Substitutions in a minibinder against an HNH endonuclease motif protein

The target, an HNH endonuclease signature motif containing protein from Actinomycetes, or possibly one domain of it: MRPKSYFTKRSSVDPDGCWIWGRCLDRSGYGRMTVHGIGKLAHRCAYESFVGPIPDGMTVDHTCFKPACINPDHLRILSLSSNAAAQRSALTTHCIHGHEFTPENTYIKPGFRNGKRQCRICQRAAVARYKERNSA

The starting binder, 63 residues long: SIDFERLYHRIFPVARERFTREWYRRGGRGEEALEEAVQEFQYDFDDIDMEFRMRYEEWARRN

Computed backbone of the complex, before any changes:
Amino acid sequence: MRPKSYFTKRSSVDPDGCWIWGRCLDRSGYGRMTVHGIGKLAHRCAYESFVGPIPDGMTVDHTCFKPACINPDHLRILSLSSNAAAQRSALTTHCIHGHEFTPENTYIKPGFRNGKRQCRICQRAAVARYKERNSA
Amino acid sequence: SIDFERLYHRIFPVARERFTREWYRRGGRGEEALEEAVQEFQYDFDDIDMEFRMRYEEWARRN
Repeated sequence: MRPKSYFTKRSSVDPDGCWIWGRCLDRSGYGRMTVHGIGKLAHRCAYESFVGPIPDGMTVDHTCFKPACINPDHLRILSLSSNAAAQRSALTTHCIHGHEFTPENTYIKPGFRNGKRQCRICQRAAVARYKERNSA
Repeated sequence: SIDFERLYHRIFPVARERFTREWYRRGGRGEEALEEAVQEFQYDFDDIDMEFRMRYEEWARRN
């Protein structure tokens, strides 16, 4: 089990009070870490350090809808079935980086069927990173 | 695919031994102080281990 300082040193607090993991993120936006060569999810390890053991058959869910958040106040224990329902609901209202799909933040490509929603905040950030790399 | 846990256990003991020698060379003393220093070193090593795995996995997806 890692000490609380391990997590606070490796995260930064955003304006919503989220502790955003500052190391590696997987494709779905969850923080990754290793413990003695064993790969683990950062938010689960943070929960164990700050709150306590996670019962078998339970998952740790984000109430803030940001998968990279490790703030224990934004984490809750759910059964696998309850977590699947909560995750489906979050993907209805928020992007994978936790930004809300408000009308102002949603772009929908024209298409034959319902277009896929795109998060404008994520897209602006990606464009800005690309421009900075190519201007330097 | 690569067995990253097995690779870690082959590499980390060597890195720990080298770190321990350097720590003493720089004037480190005491068993409790050594244990704390090695623990912090291991945390940093584990950060690099995860970064290596993520970079390798990304490379493997492109190929």

The site combines a positively charged patch (target Arg2, Lys9, Arg10 and Arg23, with Tyr6), a loop from Cys24 to Arg27, and two strands joined by a turn, spanning Arg32 to Gly39. The binder's second helix lies across all three regions, while its first helix meets the turn at target His36 and Gly37. Every structure and every effect on binding described here comes from computation rather than experiment. Each mutant is made from, and compared with, the best design so far, called the incumbent.

The first mutant is Glu5Pro, in the binder's first helix, where the glutamate rests against target Gly37 and Ile38. It is predicted to bind about as well as the starting design, which remains the incumbent. Proline keeps only the Ile38 contact, suggesting that the glutamate's charge contributes little.

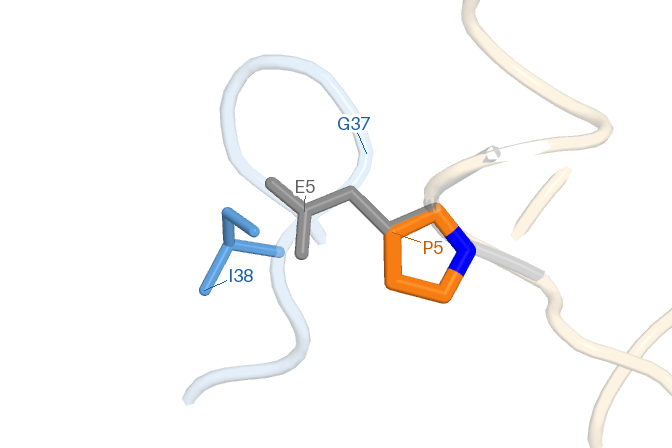
Glu5Pro beside target Gly37 and Ile38, with the old side chain in gray, the new one in orange and target residues in blue. Throughout, dashed lines are the polar contacts of just the one model drawn; the text goes by what most predictions agree on, which may be fewer bonds.

Asp49Phe, in the second helix, replaces an aspartate that hydrogen bonds to target Thr34. Predicted binding hardly changes, and the substitution is not kept. The phenylalanine only grazes Thr34, binder Arg53 loses its hold on target Thr34 and Gly37, and binder His9 gains packing against target His36. Gains and losses may roughly cancel.

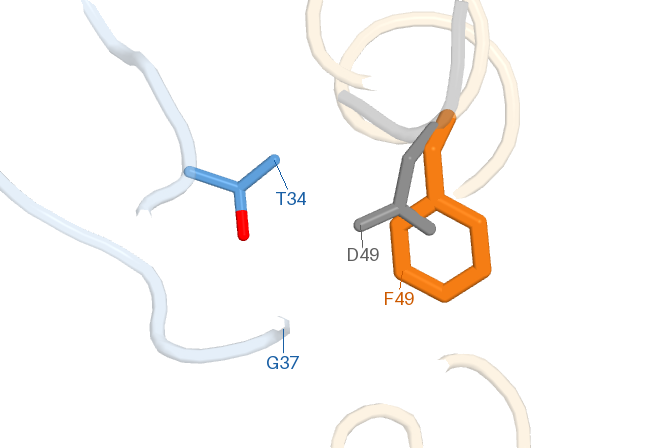
Asp49Phe with target Thr34 and Gly37.

Gln42Ser+Asp44Gln alters two second-helix residues: Gln42 brushes target His36, and Asp44 forms a salt bridge with target Arg10. This mutant is predicted to bind far worse and is discarded. It cannot be placed reliably on the target, so there are no new contacts to read. Losing the charge pair with Arg10 is a plausible cause, but the effects of the two substitutions cannot be separated.

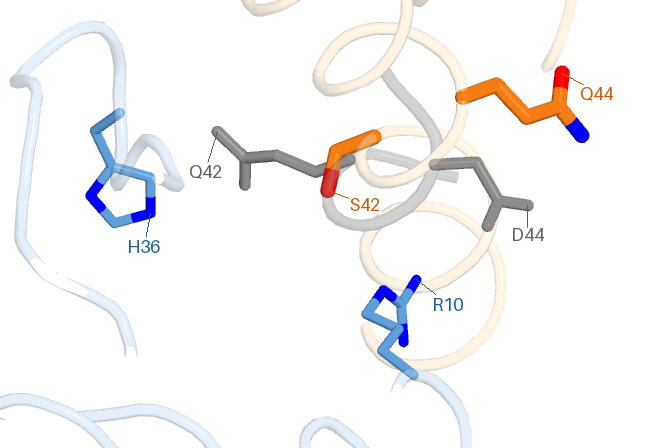
Gln42Ser+Asp44Gln laid onto the earlier design's pose, with target Arg10 and His36.

Tyr8Lys exchanges a first-helix ring that lies against target His36 and Gly37 for a flexible, positive side chain. The prediction is worse binding, so Tyr8 stays. Lysine scarcely reaches Gly37, and binder His9 and Asp49 lose their hydrogen bonds to the target, although binder Glu40 gains a salt bridge with target Arg10. A broad ring probably covers the turn better than a slender chain can.

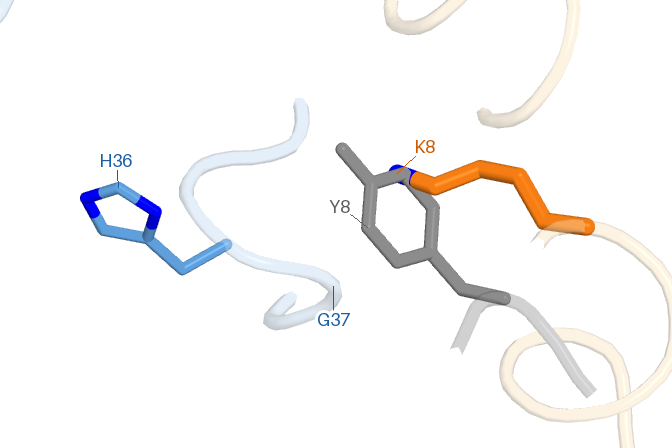
Tyr8Lys with target His36 and Gly37.

Asp46Glu lengthens an acid in the second helix by one methylene group. The aspartate pairs with target Arg2, meets Thr34 through packing and a backbone hydrogen bond, and hydrogen bonds to the backbone of His36. The mutant is predicted to bind better and becomes the incumbent. Glutamate preserves all of these contacts and adds packing against target Val35, while binder Asp47 and Asp49 give up hydrogen bonds to target Tyr6 and Thr34. The extra reach likely lets the side chain settle along the strand without surrendering its polar partners.

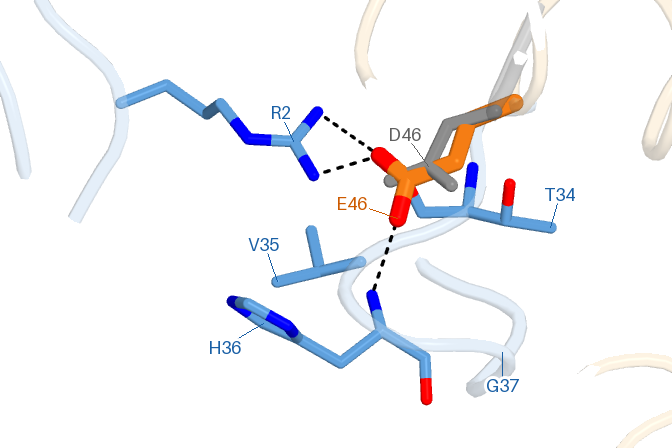
Asp46Glu among target Arg2, Thr34, Val35, His36 and Gly37.

Arg53Glu reverses the charge of a second-helix residue that leans on target Thr34 and hydrogen bonds to the Gly37 backbone. Predicted binding is far worse, and the incumbent stands. Glutamate finds no lasting contact, and binder Glu46 loses its backbone hydrogen bond to Thr34. A shorter side chain ending in a carboxylate, which is costly to take out of water, probably cannot lie against this uncharged patch.

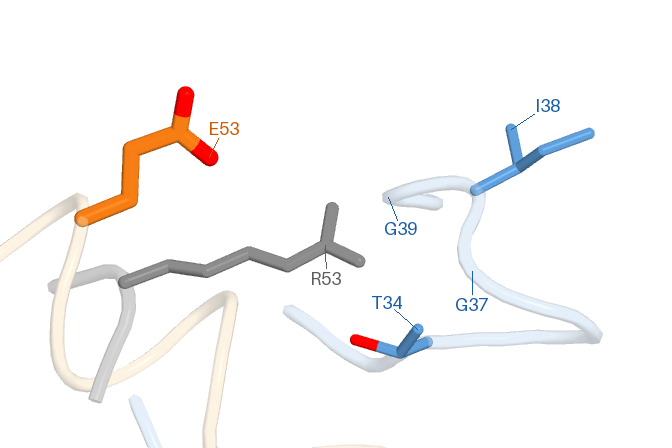
Arg53Glu with target Thr34, Gly37, Ile38 and Gly39.

Asp49Phe+Arg53Met makes two neighbors on the helix face hydrophobic. In the incumbent, Asp49 only skims target Thr34, while Arg53 still engages Thr34 and the Gly37 backbone. The pair is predicted to bind better, and both substitutions are carried forward. Phe49 rests on Gly37, and Met53 lightly touches target Thr34, Gly37 and Gly39, though binder His9 and Glu46 each lose a hydrogen bond. Nonpolar cover for the exposed glycine may help, but the contacts do not fully explain the gain. Asp49Phe alone was tried only before Glu46 was present, so neither substitution can take the credit.

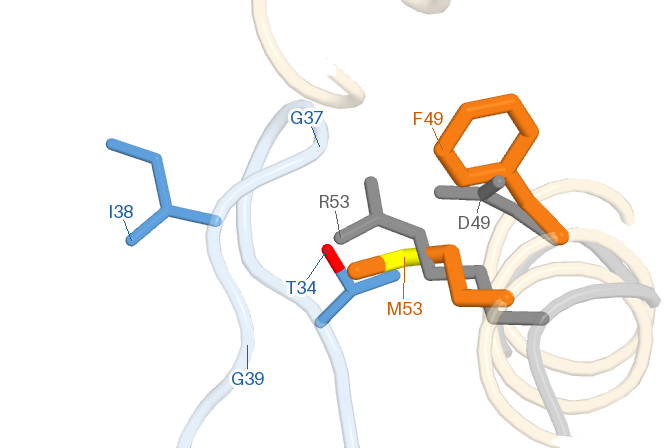
Asp49Phe+Arg53Met with target Thr34, Gly37, Ile38 and Gly39.

Asp47Trp puts a large aromatic group where a second-helix aspartate forms salt bridges with target Arg10 and Arg23. The mutant is predicted to bind far worse and is dropped. Tryptophan spreads over target Arg10, Trp21, Gly22 and Arg23, but the salt bridges vanish, as does one between binder Glu40 and target Lys9. Added packing apparently cannot replace a negative charge between arginines.

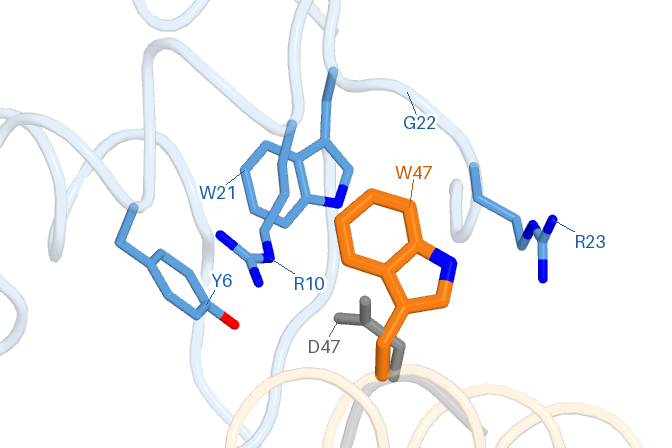
Asp47Trp among target Tyr6, Arg10, Trp21, Gly22 and Arg23.

Arg16Lys swaps one basic residue for another at a first-helix position with no persistent target contact. Predicted binding is essentially unchanged, and Arg16 stays. Lysine does not engage the target either, which probably explains the indifference.

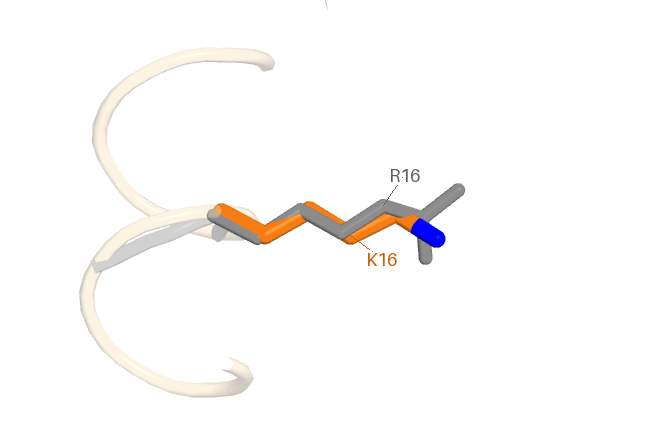
Arg16Lys, with no target residue near enough to be drawn.

Glu51Ser shortens a second-helix side chain that sits against target Cys24. The mutant is predicted to bind much like the incumbent and is not adopted. Serine makes only a glancing contact with Cys24, so this packing seems to be worth little.

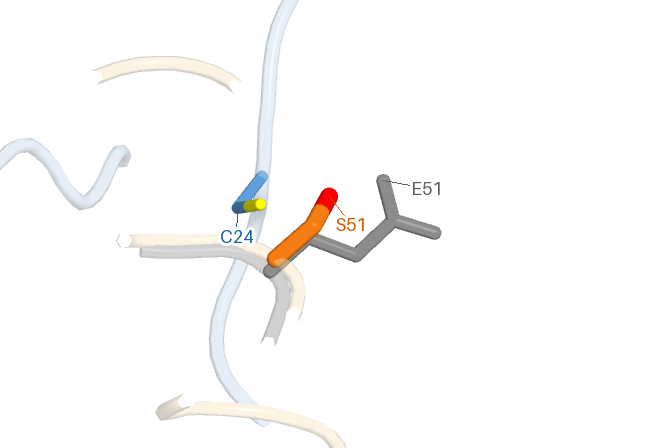
Glu51Ser beside target Cys24.

His9Tyr enlarges a first-helix ring that by now only brushes target His36. No real difference in binding is predicted, and His9 remains. Tyrosine both hydrogen bonds to His36 and packs against it, and binder Met53 settles onto target Gly37. The contacts do not explain why these additions bring no benefit.

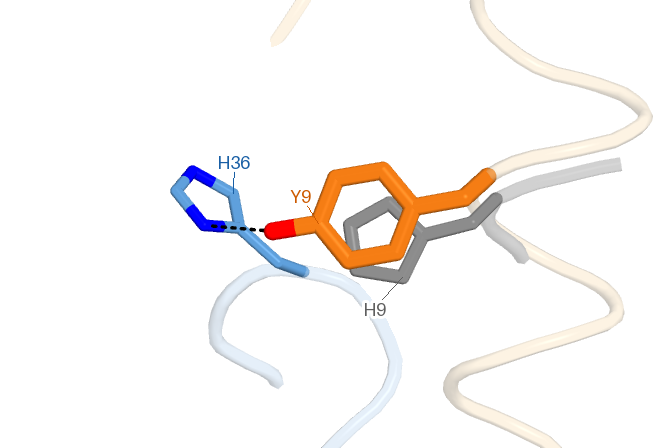
His9Tyr beside target His36.

Glu5Pro is now tried on the current incumbent, where Glu5 touches target Ile38 and shares a backbone-to-backbone hydrogen bond with Gly37. The mutant is predicted to bind better and takes over as the incumbent. Proline lies against both Gly37 and Ile38, binder Met53 packs against target Thr34 and Gly37, and binder Glu57 gains a salt bridge with target Arg32. The rigid ring may fit the turn more closely now that binder positions 46, 49 and 53 have changed. A substitution that is neutral in one background can thus matter in another.

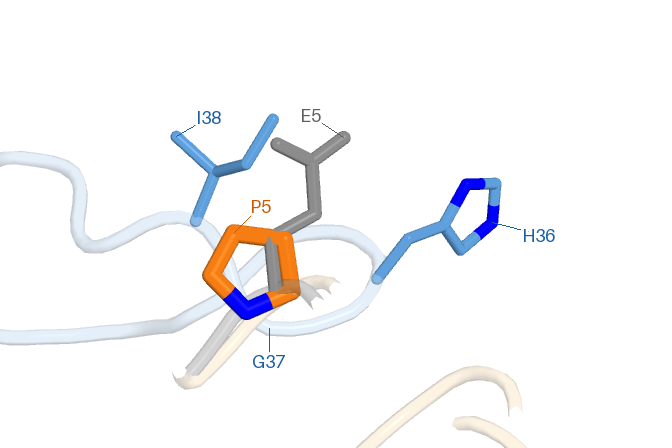
Glu5Pro with target His36, Gly37 and Ile38.

Tyr43Leu+Met53Gln changes a second-helix tyrosine nestled against target Arg2, Pro3 and Tyr6, along with the methionine covering target Thr34 and Gly37. Far worse binding is predicted, and neither substitution is kept. Leucine retains Arg2 and Tyr6 but misses Pro3, glutamine holds no stable contact, and binder Phe49 comes off Gly37. Reduced packing in both regions is a likely cause, though either substitution could dominate.

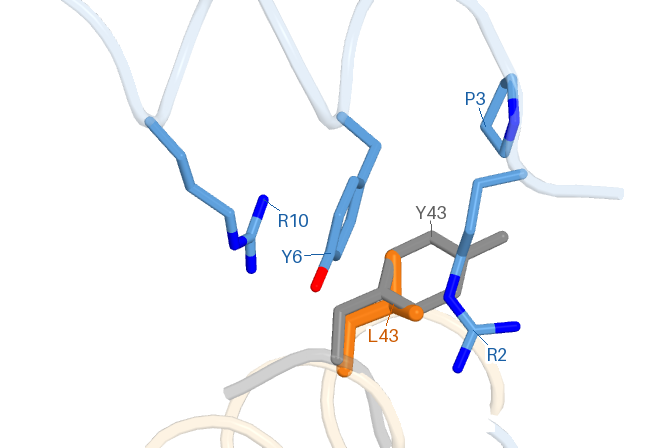
Tyr43Leu with target Arg2, Pro3, Tyr6 and Arg10.

In Tyr8His+Glu46Arg, the old tyrosine covers target His36 and Gly37, and the old glutamate engages target Arg2, Thr34 and the His36 backbone. The mutant is predicted to bind far worse, leaving the incumbent in place. No trustworthy arrangement of the complex emerges. An arginine facing target Arg2 would be expected to turn attraction into repulsion, but the smaller ring at binder position 8 may also contribute.

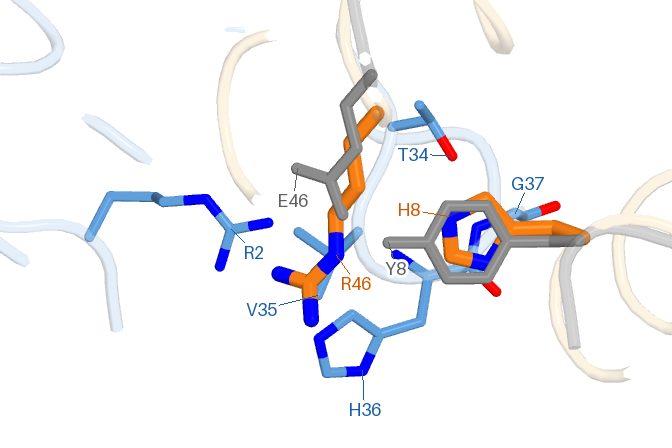
Tyr8His+Glu46Arg laid onto the earlier design's pose, with target Arg2, Thr34, Val35, His36 and Gly37.

Glu51Asn replaces the glutamate against target Cys24 with a shorter, neutral amide. Predicted binding stays about level, so Glu51 is retained. Asparagine keeps the Cys24 contact. Taken with the serine mutant, this suggests that neither charge nor length matters much here.

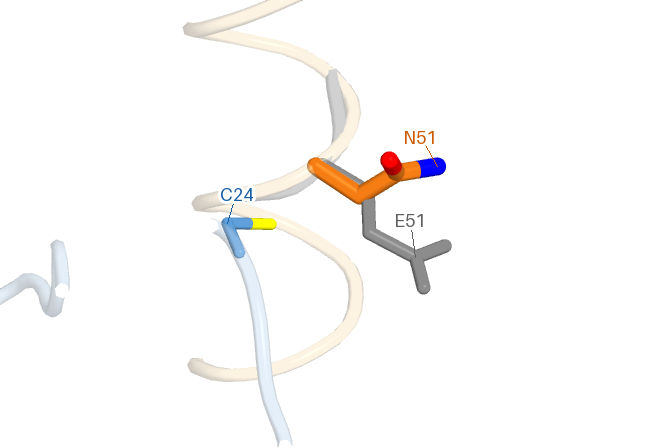
Glu51Asn beside target Cys24.

Glu46Met puts an uncharged side chain of similar length in place of the glutamate that pairs with target Arg2, rests on Thr34 and hydrogen bonds to the His36 backbone. It is predicted to bind far worse and is set aside. Methionine packs against target Arg2, Thr34, Val35 and His36, but makes neither the salt bridge nor the hydrogen bond, and some contacts elsewhere also lapse. Because position 46 changes alone, this is good evidence that its carboxylate matters more than filling the space.

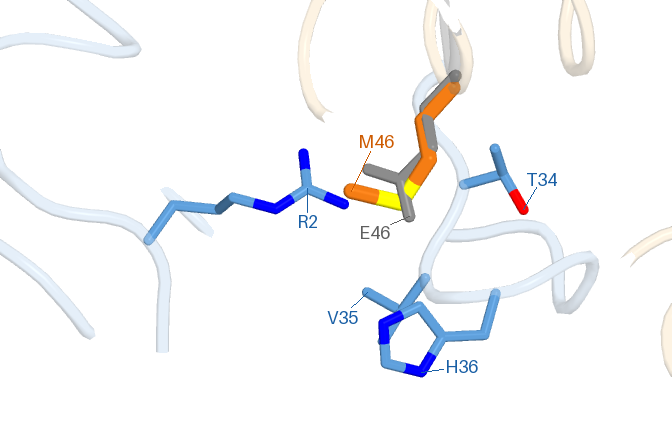
Glu46Met among target Arg2, Thr34, Val35 and His36.

Phe49Met trades the ring lying on target Gly37 for a flexible nonpolar chain. The two designs are predicted to bind about equally well, and Phe49 stays. Methionine also covers Gly37, which gains a contact from binder Phe4 and loses one from binder Tyr8. An aromatic ring appears unnecessary at position 49.

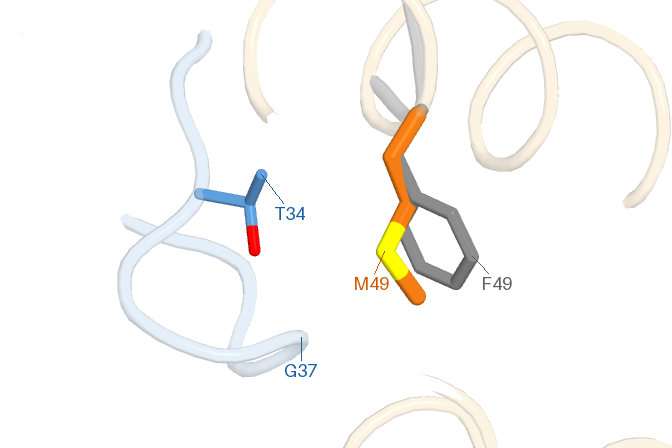
Phe49Met with target Thr34 and Gly37.

Arg61His, near the end of the second helix, replaces an arginine that lies against target Arg27 despite their like charges. Little change in binding is predicted, and the incumbent holds. Histidine only grazes Arg27, and the salt bridge from binder Glu57 to target Arg32 disappears. Any relief from repulsion may be offset by these losses.

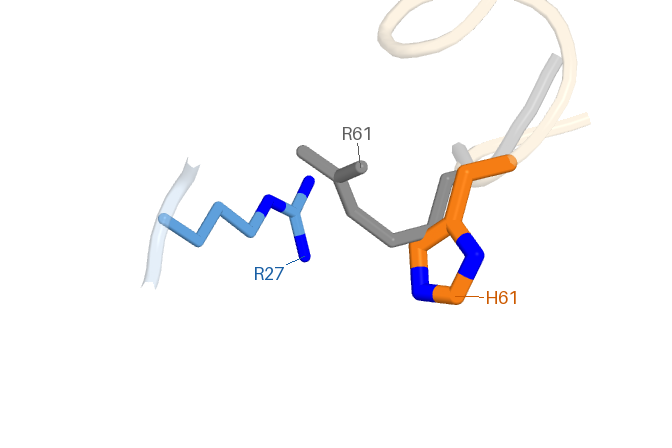
Arg61His beside target Arg27.

Arg61Gln puts a neutral amide in place of the same arginine next to target Arg27. This mutant is predicted to bind about the same and is not kept. Glutamine has no sustained target contact, and binder Glu57 again loses its salt bridge. Position 61 seems to make little net contribution.

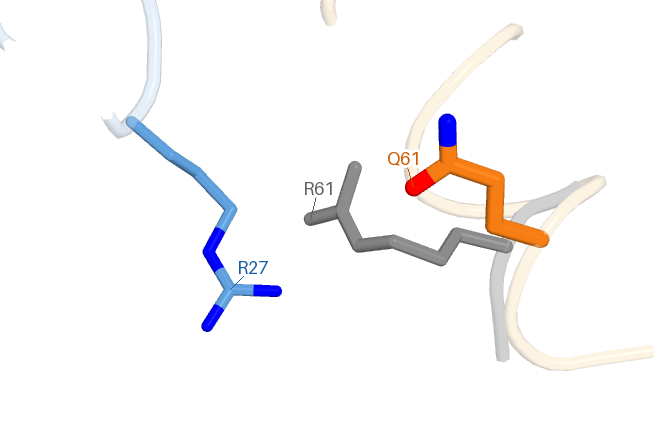
Arg61Gln beside target Arg27.

The best design overall carries Glu5Pro+Asp46Glu+Asp49Phe+Arg53Met. Its modelled interface is confident, and it is predicted to bind far better than the starting design.

Its sequence: SIDFPRLYHRIFPVARERFTREWYRRGGRGEEALEEAVQEFQYDFEDIFMEFMMRYEEWARRN

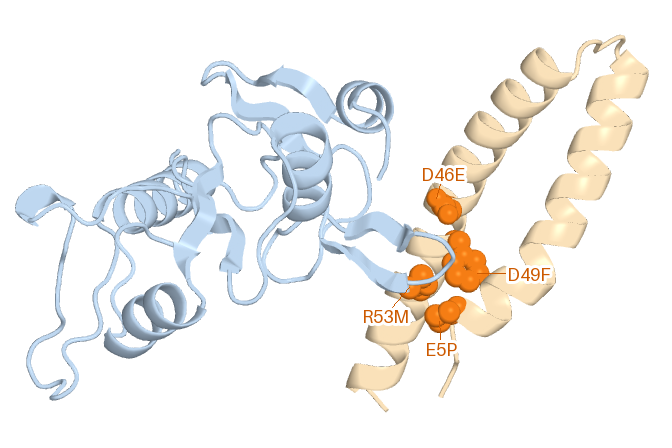
The whole final complex, with the target in pale blue, the binder in pale orange and side chains that differ from the start as orange spheres.

Against this target, the predictions favor acids facing the basic patch. Binder position 46 does best with glutamate, which reaches both target Arg2 and the His36 backbone, and binder Asp47 suits the space between target Arg10 and Arg23. Binder Asp44, which pairs with Arg10, and Tyr43, which lies on target Arg2, Pro3 and Tyr6, are probably worth keeping, although each was changed only alongside another residue.

Around target Thr34 to Ile38, the predictions favor largely nonpolar cover: proline at binder position 5 once the other substitutions are present, tyrosine at 8, and phenylalanine or methionine at 49 together with methionine at 53. Binder Met50 and Met54 pack against target Cys24 and Arg32 but were never varied, while positions 9, 16, 51 and 61 tolerate the replacements tried. What the predictions disfavor is lysine at 8, glutamate at 53, and trading the carboxylate at 46 or 47 for a hydrophobic side chain, even one that touches more of the target.